Nanobody variants against a Bacillota glutaredoxin domain

A binder at this site on a glutaredoxin domain-containing protein from Bacillota faced mixed chemistry: exposed nonpolar side chains lay among acidic residues and open loop backbone. Covering the oily patches meant also accommodating polar groups that would otherwise bond to water.

Target sequence: MVKVYSVPNCPWCDKVKKYLKLKNVAYEEFNVEDDDDARNELYKISGDQIVPLTTIDGKAYVISFDKAKLDALLNL

Starting nanobody sequence: QLQLVESGGGLVQAGGSMRLSCAASGSSEPDGMGWHRQAPGKQRELVAAIEGDSTRYDDSVKGRFTISRDNTKNTVYLQMNSLKVEDTAVYYCARYVDYGYYRIYWGQGTQVTVSS

Predicted complex (target, then binder):
């Protein structure tokens, strides 16, 4: 399952979600503003508090909206 | 680097008022700012946020808390009125900076204790 770590009112987060919907990629969204486990996981994955972060397994990930990197991560 | 200094916490009786401040130092001007709190045994939760002229509040604090900012001092405030025992928590300032992604900066937290 594709995971997207995000916050509300984040244009970059919105771009990633719109792109995933356009490509019919199912994803689970984690709001790091009010979910301590999501916030901790975001830090474990990337070493930082940066959104959006898109990952499948927490090992490979994409920061922000980067179409080429998202396509590579998601085999699109 | 953005550094955040929270102040204004402490002990207050129920029904009282308190104002929290969060001053930022550094070269970046944040796009969004918020106050969060973490009560004992609970997850950190959003209390109030401000971005531009827009504000958001958790339902539990609407009408009692007001977020505001002073851009000339790079400071955000949380005015807390009609305080309740359930408002007891560590309050954290959060600042968001847009670098083509959002980087989230958190303060160290300030304790607010509301006694009955």
């Amino acid at each position: 399952m594709v995971k997207v770590y995000s916050v509300p009112n984040c244009p970059w987060c919105d771009k990633v979600k719109k792109y995933l919907k356009l490509k019919n990629v199912a994803y689970e969204e984690f709001n790091v503003e009010d979910d301590d486990d999501a916030r901790n996981e975001l830090y474990k994955i990337s070493g930082d508090q940066i959104v959006p972060l898109t990952t499948i397994d927490g090992k490979a990930y994409v920061i922000s909206f980067d179409k080429a990197k998202l396509d590579a991560l998601l085999n699109l | 680097q953005l550094q955040l200094v929270e102040s204004g916490g402490g002990l207050v009786q129920a029904g009282g008022s308190m104002r929290l401040s969060c001053a930022a130092s550094g070269s970046s001007e944040p796009d969004g700012m918020g106050w969060h709190r973490q009560a004992p045994g609970k997850q950190r939760e959003l209390v109030a946020a401000i971005e531009g002229d827009s504000t958001r509040y958790d339902d539990s604090v609407k009408g009692r808390f007001t977020i505001s900012r002073d851009n000339t001092k790079n400071t955000v405030y949380l005015q807390m009125n009609s305080l309740k025992v359930e408002d007891t928590a560590v309050y954290y300032c959060a600042r968001y900076v847009d670098y083509g992604y959002y980087r989230i900066y958190w303060g160290q937290g300030t304790q607010v204790t509301v006694s009955s």

Every structure and every change in binding described here was computed, not measured. Residues are numbered sequentially along each chain, not by an antibody scheme. All mutations were in the nanobody, and each candidate was compared with its parent, the best design up to that point.

1. Y96N and Y101M replaced two CDR3 tyrosines. Tyr96 had hydrogen-bonded to and rested against target Glu33, while Tyr101 had lain on target Ile50 and Ile63. Predicted binding was far weaker, and the candidate could not be placed reliably. Asparagine may have been too short to reach Glu33, although either mutation could have been responsible.

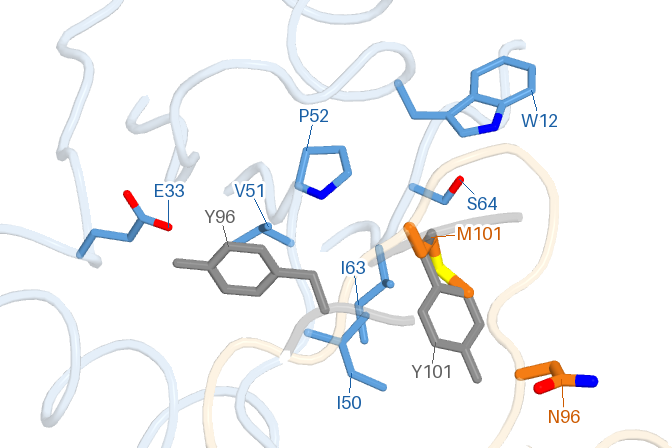
Y96N and Y101M near target Glu33, Ile50 and Ile63, with old side chains in gray, new ones in orange and target residues in blue. In every panel, a dashed line is a polar contact in that particular model; the description keeps to bonds found in a majority of the models.

2. E51R and R56S altered CDR2, where Glu51 had grazed target Asn9 and Arg56 had formed a salt bridge with target Glu33. Predicted binding was essentially unchanged, and the parent was kept. Ser56 made no lasting contact, but Arg51 paired with Glu33, leaned on Asn9 and hydrogen-bonded to the backbone of target Pro8. The new arginine probably compensated for the old one. In the framework, Trp106 gained a hydrogen bond to target Gln49, and Arg44 lost its backbone bond to target Asp36.

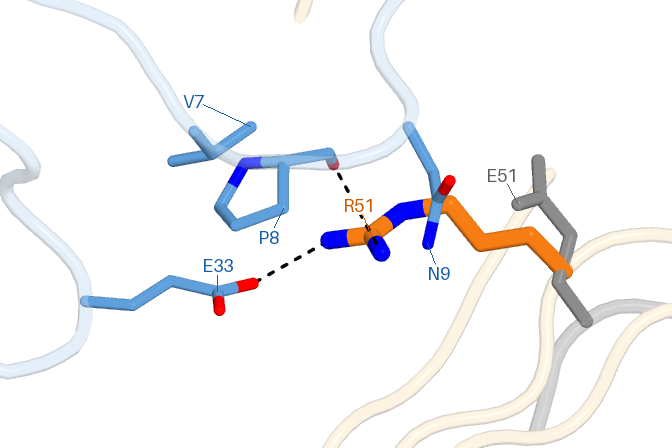
E51R beside target Pro8, Asn9 and Glu33.

3. Y96K and G100Y changed the tyrosine bonded to target Glu33 and a glycine whose backbone had bonded to target Ser64. The pair was predicted to diminish binding greatly, and no dependable complex emerged. Lysine's attraction to glutamate may not have made up for the ring, or a bulky residue 100 may have distorted the loop.

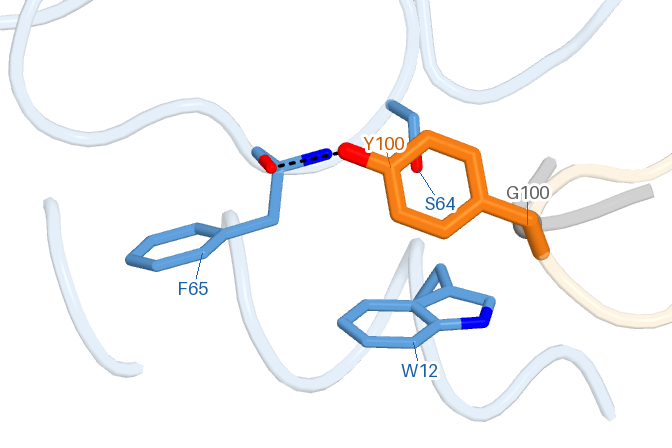
G100Y with target Trp12, Ser64 and Phe65.

4. Y101N and R103L removed the ring lying on target Ile50 and Ile63, along with an arginine that had touched Ile50 and formed a salt bridge with target Asp48. Predicted binding was much weaker. The geometry was uncertain, but leucine cannot pair with a carboxylate and asparagine offers little nonpolar surface, so both could have contributed.

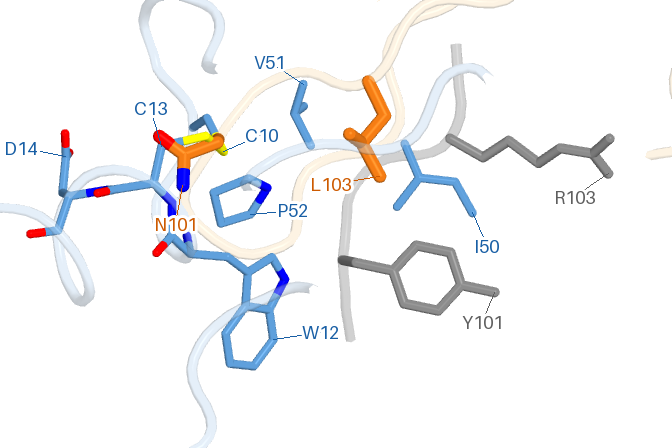
Y101N and R103L, laid onto the parent's pose, with target Trp12, Ile50 and Val51.

5. Y101F and Y102T changed neighbouring tyrosines. Tyr101 had contacted target Ile50 and Ile63, while Tyr102 had covered target Cys10, Pro11 and Trp12 and bonded backbone to backbone with target Val51. This candidate had weaker predicted binding and no trustworthy placement. Since phenylalanine kept its ring, the small threonine seemed the likelier cause.

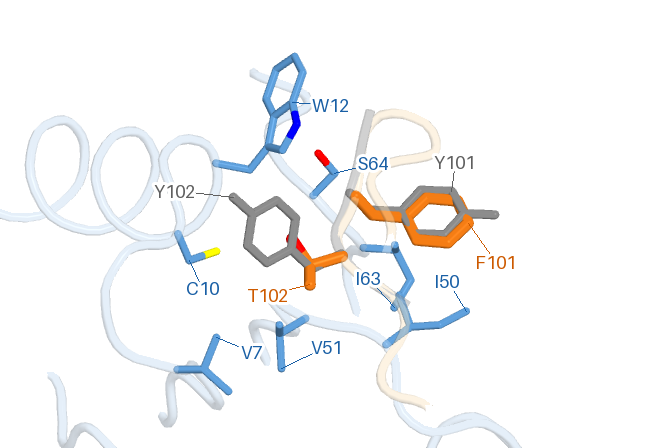
Y101F and Y102T among target Cys10, Trp12, Ile50 and Ile63.

6. R56N and D98Y replaced the arginine paired with target Glu33 and an aspartate that had touched and hydrogen-bonded to target Trp12. Together they were predicted to diminish binding. The new contacts could not be established, leaving a lost salt bridge and crowding at Trp12 as possible explanations.

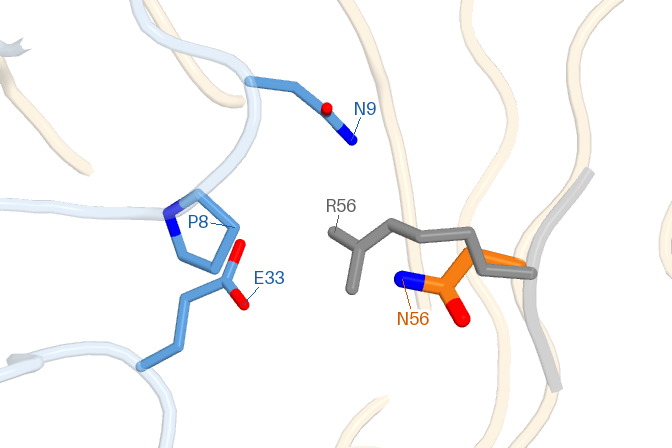
R56N, overlaid on the parent's pose, near target Pro8, Asn9 and Glu33.

7. R56Y and R103Q exchanged the arginines that had formed salt bridges with target Glu33 and Asp48, respectively. Predicted binding was weaker, and the bound arrangement was unclear. Both replacements can form hydrogen bonds, but being neutral they probably complemented this acidic surface less well.

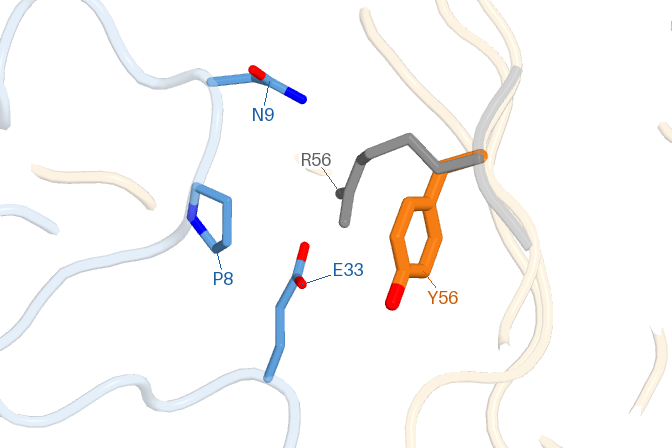
R56Y, superimposed on the parent's pose, with target Pro8, Asn9 and Glu33.

8. Y96R and Y101R put arginines in place of the tyrosine at target Glu33 and the one on target Ile50 and Ile63. The result was weaker predicted binding, without a well-defined complex. Added positive charge was apparently not enough, perhaps because flexible, charged side chains fitted these spots poorly.

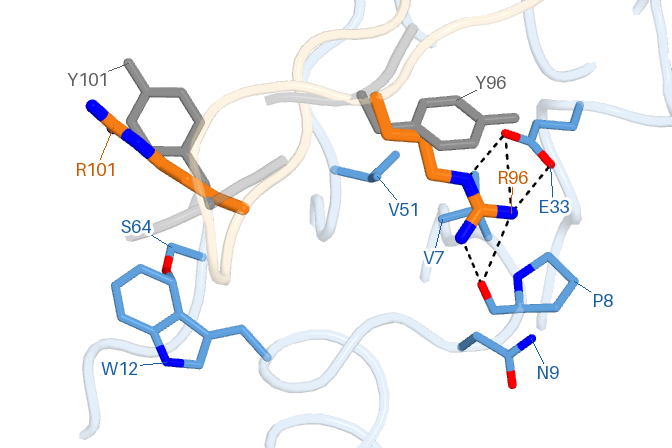
Y96R and Y101R with target Trp12, Glu33, Val51 and Ser64.

9. G32I and Y101A enlarged a CDR1 residue that had no regular target contact and trimmed the ring on target Ile50 and Ile63. The pair was predicted to boost binding greatly, and this candidate became the parent. Ile32 stayed off the target, while Ala101 only brushed target Trp12, Ile50, Val51, Ile63 and Ser64. Framework Gln43 shifted from target Asp36 to Asp34, and framework His36 and Arg44 lost hydrogen bonds to target Glu33 and Asp36, respectively. These contacts did not explain the gain. Alanine may have let CDR3 settle more comfortably, or isoleucine may have braced the nanobody's loops.

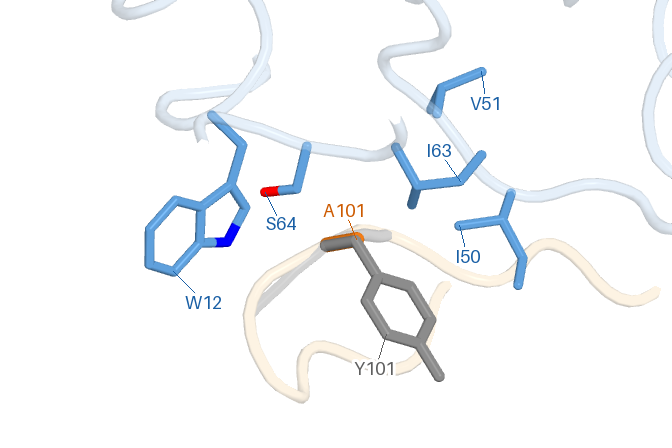
Y101A beside target Trp12, Ile50, Ile63 and Ser64.

10. Y96H and G100L altered the tyrosine bonded to target Glu33 and the glycine whose backbone had met target Ser64. Against the new parent, predicted binding was far weaker, with no reliable docked structure. Histidine may have lacked tyrosine's reach, and leucine may have hindered a turn that glycine allowed.

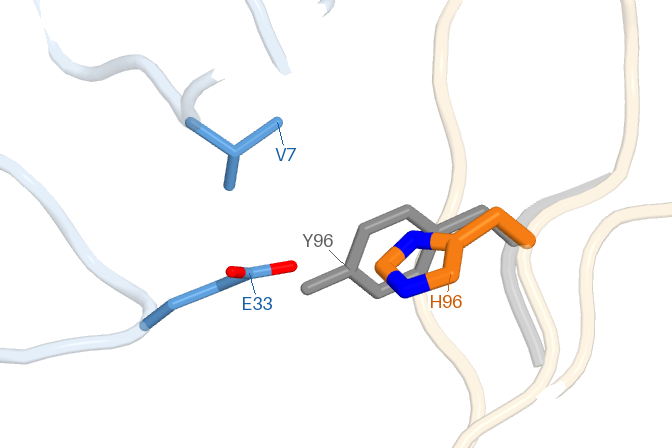
Y96H next to target Val7 and Glu33.

11. R56Q and A101G changed two lightly engaged residues. In this parent, Arg56 had only skimmed target Asn9, and Ala101 had lightly touched the patch around target Ile50 and Ile63. The mutations were predicted to diminish binding sharply, and the interface was left unresolved. Glycine may have loosened CDR3, or the arginine's charge may have mattered at a distance.

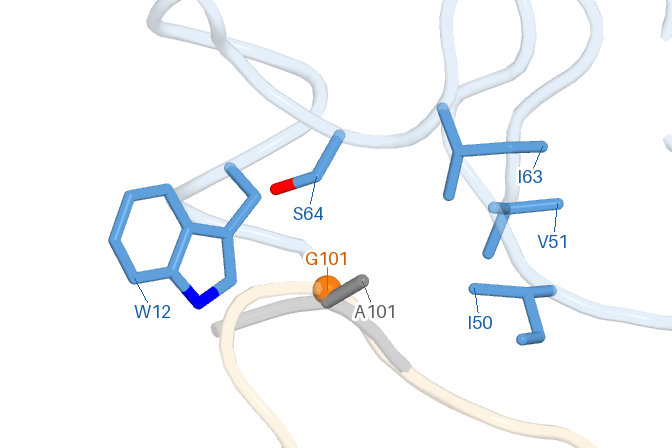
A101G with target Trp12, Ile50, Ile63 and Ser64.

12. R103H and I104T changed adjacent CDR3 residues. Arg103 had paired with target Asp48 and touched Ile50, while Ile104 had rested on target Val51 and shared a backbone hydrogen bond with Gln49. Predicted binding was much weaker, and the new contacts were too uncertain to read. A mostly neutral histidine probably gave up the salt bridge, and threonine offered less nonpolar surface.

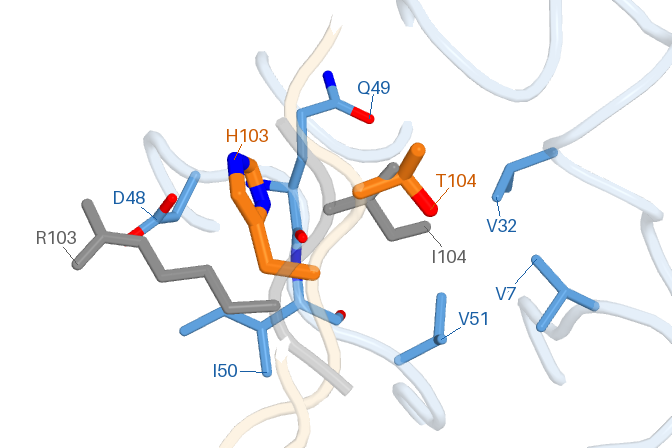
R103H and I104T, laid onto the parent's pose, near target Asp48, Gln49, Ile50 and Val51.

13. R56Q and Y102W replaced the arginine grazing target Asn9 and the tyrosine covering target Cys10, Pro11 and Trp12. Far weaker predicted binding followed. Gln56 had no persistent contact. Trp102 kept the backbone bond to target Val51 and still lay on Cys10 and Pro11, but no longer on Trp12. The larger ring may have fitted poorly, although R56Q, shared with candidate 11, could also have been the cause.

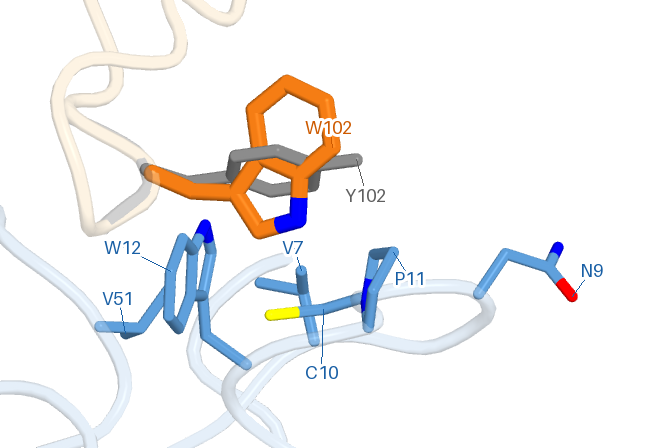
Y102W against target Cys10, Pro11, Trp12 and Val51.

14. S28I in CDR1 and Y99V in CDR3 changed residues that had made no sustained contact with the target. Predicted binding was stronger, and both mutations were carried forward. Neither new side chain engaged the target. However, target Trp12 now hydrogen-bonded to the backbone of binder Gly100 instead of to Asp98, binder Trp106 reached target Glu33, and binder Ile104 came off target Val51. The benefit was probably indirect, through loop shape, and could not be assigned to either mutation.

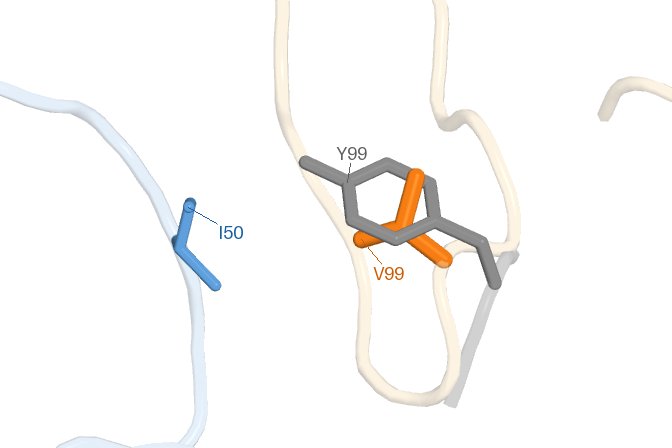
Y99V with target Ile50.

15. E29A and V99E removed an acidic residue from CDR1 and added one to CDR3, both at positions without regular target contact. They were predicted to diminish binding. Both new residues stayed clear of the target, but the hydrogen bond with target Trp12 reverted from binder Gly100 to Asp98, and binder Ala101 replaced Arg103 against target Ile50. Glu99 may have shifted the loop or been repelled by the acidic surface, though E29A could also have contributed.

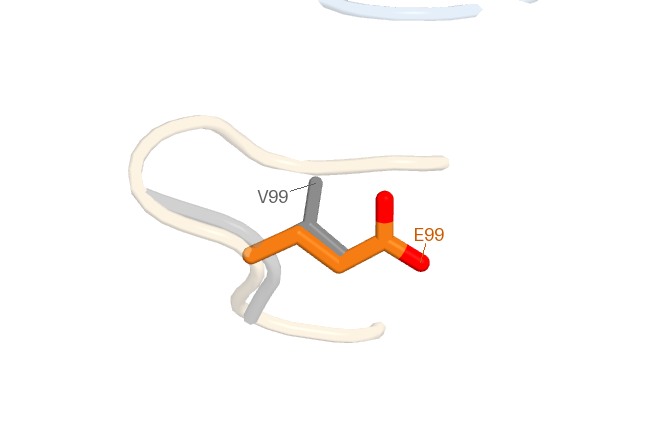
V99E, with no target residue close enough to be drawn.

16. R56N and A101Y replaced the arginine brushing target Asn9 and the alanine now resting on target Ser64. Predicted binding was weaker than the parent's. Asn56 made no lasting contact, while the restored Tyr101 lay across target Ile50, Ile63 and Ser64. The bond with target Trp12 again moved from binder Gly100 to Asp98, and binder Trp106 left target Glu33. The ring may have gained contact at the expense of loop fit, consistent with candidate 9, but its effect was not separated from the loss of Arg56.

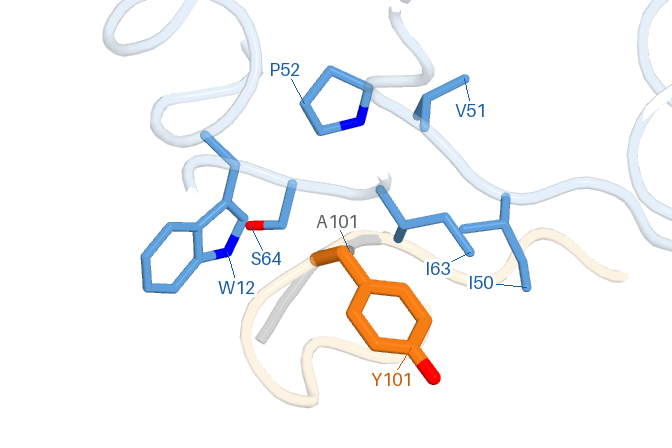
A101Y among target Trp12, Ile50, Ile63 and Ser64.

The best design overall was candidate 14, which carried S28I, G32I, Y99V and Y101A. Its predicted binding was far stronger than that of the starting nanobody, and its interface was modelled with confidence.

Final sequence: QLQLVESGGGLVQAGGSMRLSCAASGSIEPDIMGWHRQAPGKQRELVAAIEGDSTRYDDSVKGRFTISRDNTKNTVYLQMNSLKVEDTAVYYCARYVDVGAYRIYWGQGTQVTVSS

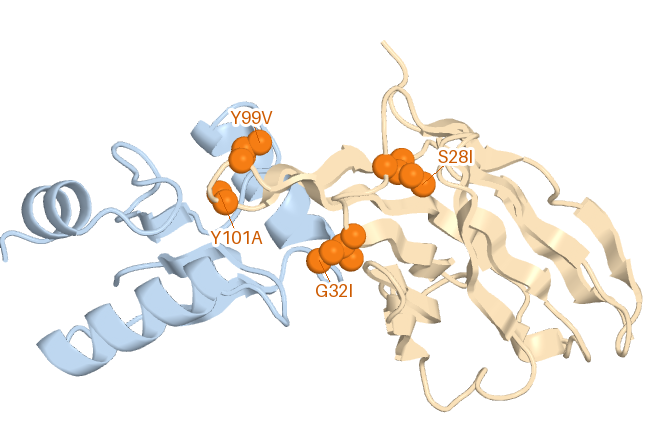
The whole final complex, with the target in pale blue, the binder in pale orange and the side chains that differ from the start as orange spheres.

The predictions favored an interface carried mainly by CDR3. It placed Tyr102 over target Cys10, Pro11 and Trp12, a hydrogen-bonding Tyr96 at target Glu33 and a positive Arg103 at target Asp48. Binder Asp98 rested on target Trp12, and the backbones of binder Gly100, Tyr102 and Ile104 supplied further hydrogen bonds. Framework His36, Gln38, Gln43, Arg44 and Trp106 met the charged stretch from target Glu33 to Arg39.

The favored combination also had glycine at binder position 100, alanine at 101, arginine at 56 and branched nonpolar residues at 28, 32 and 99, outside direct contact. The predictions argued against bulk at 100, replacing the tyrosines at 96 or 102, an acid at 99, and removing the positive charge at 56 or 103 without a substitute. Because every candidate paired two mutations, each of these single-position preferences remained an inference.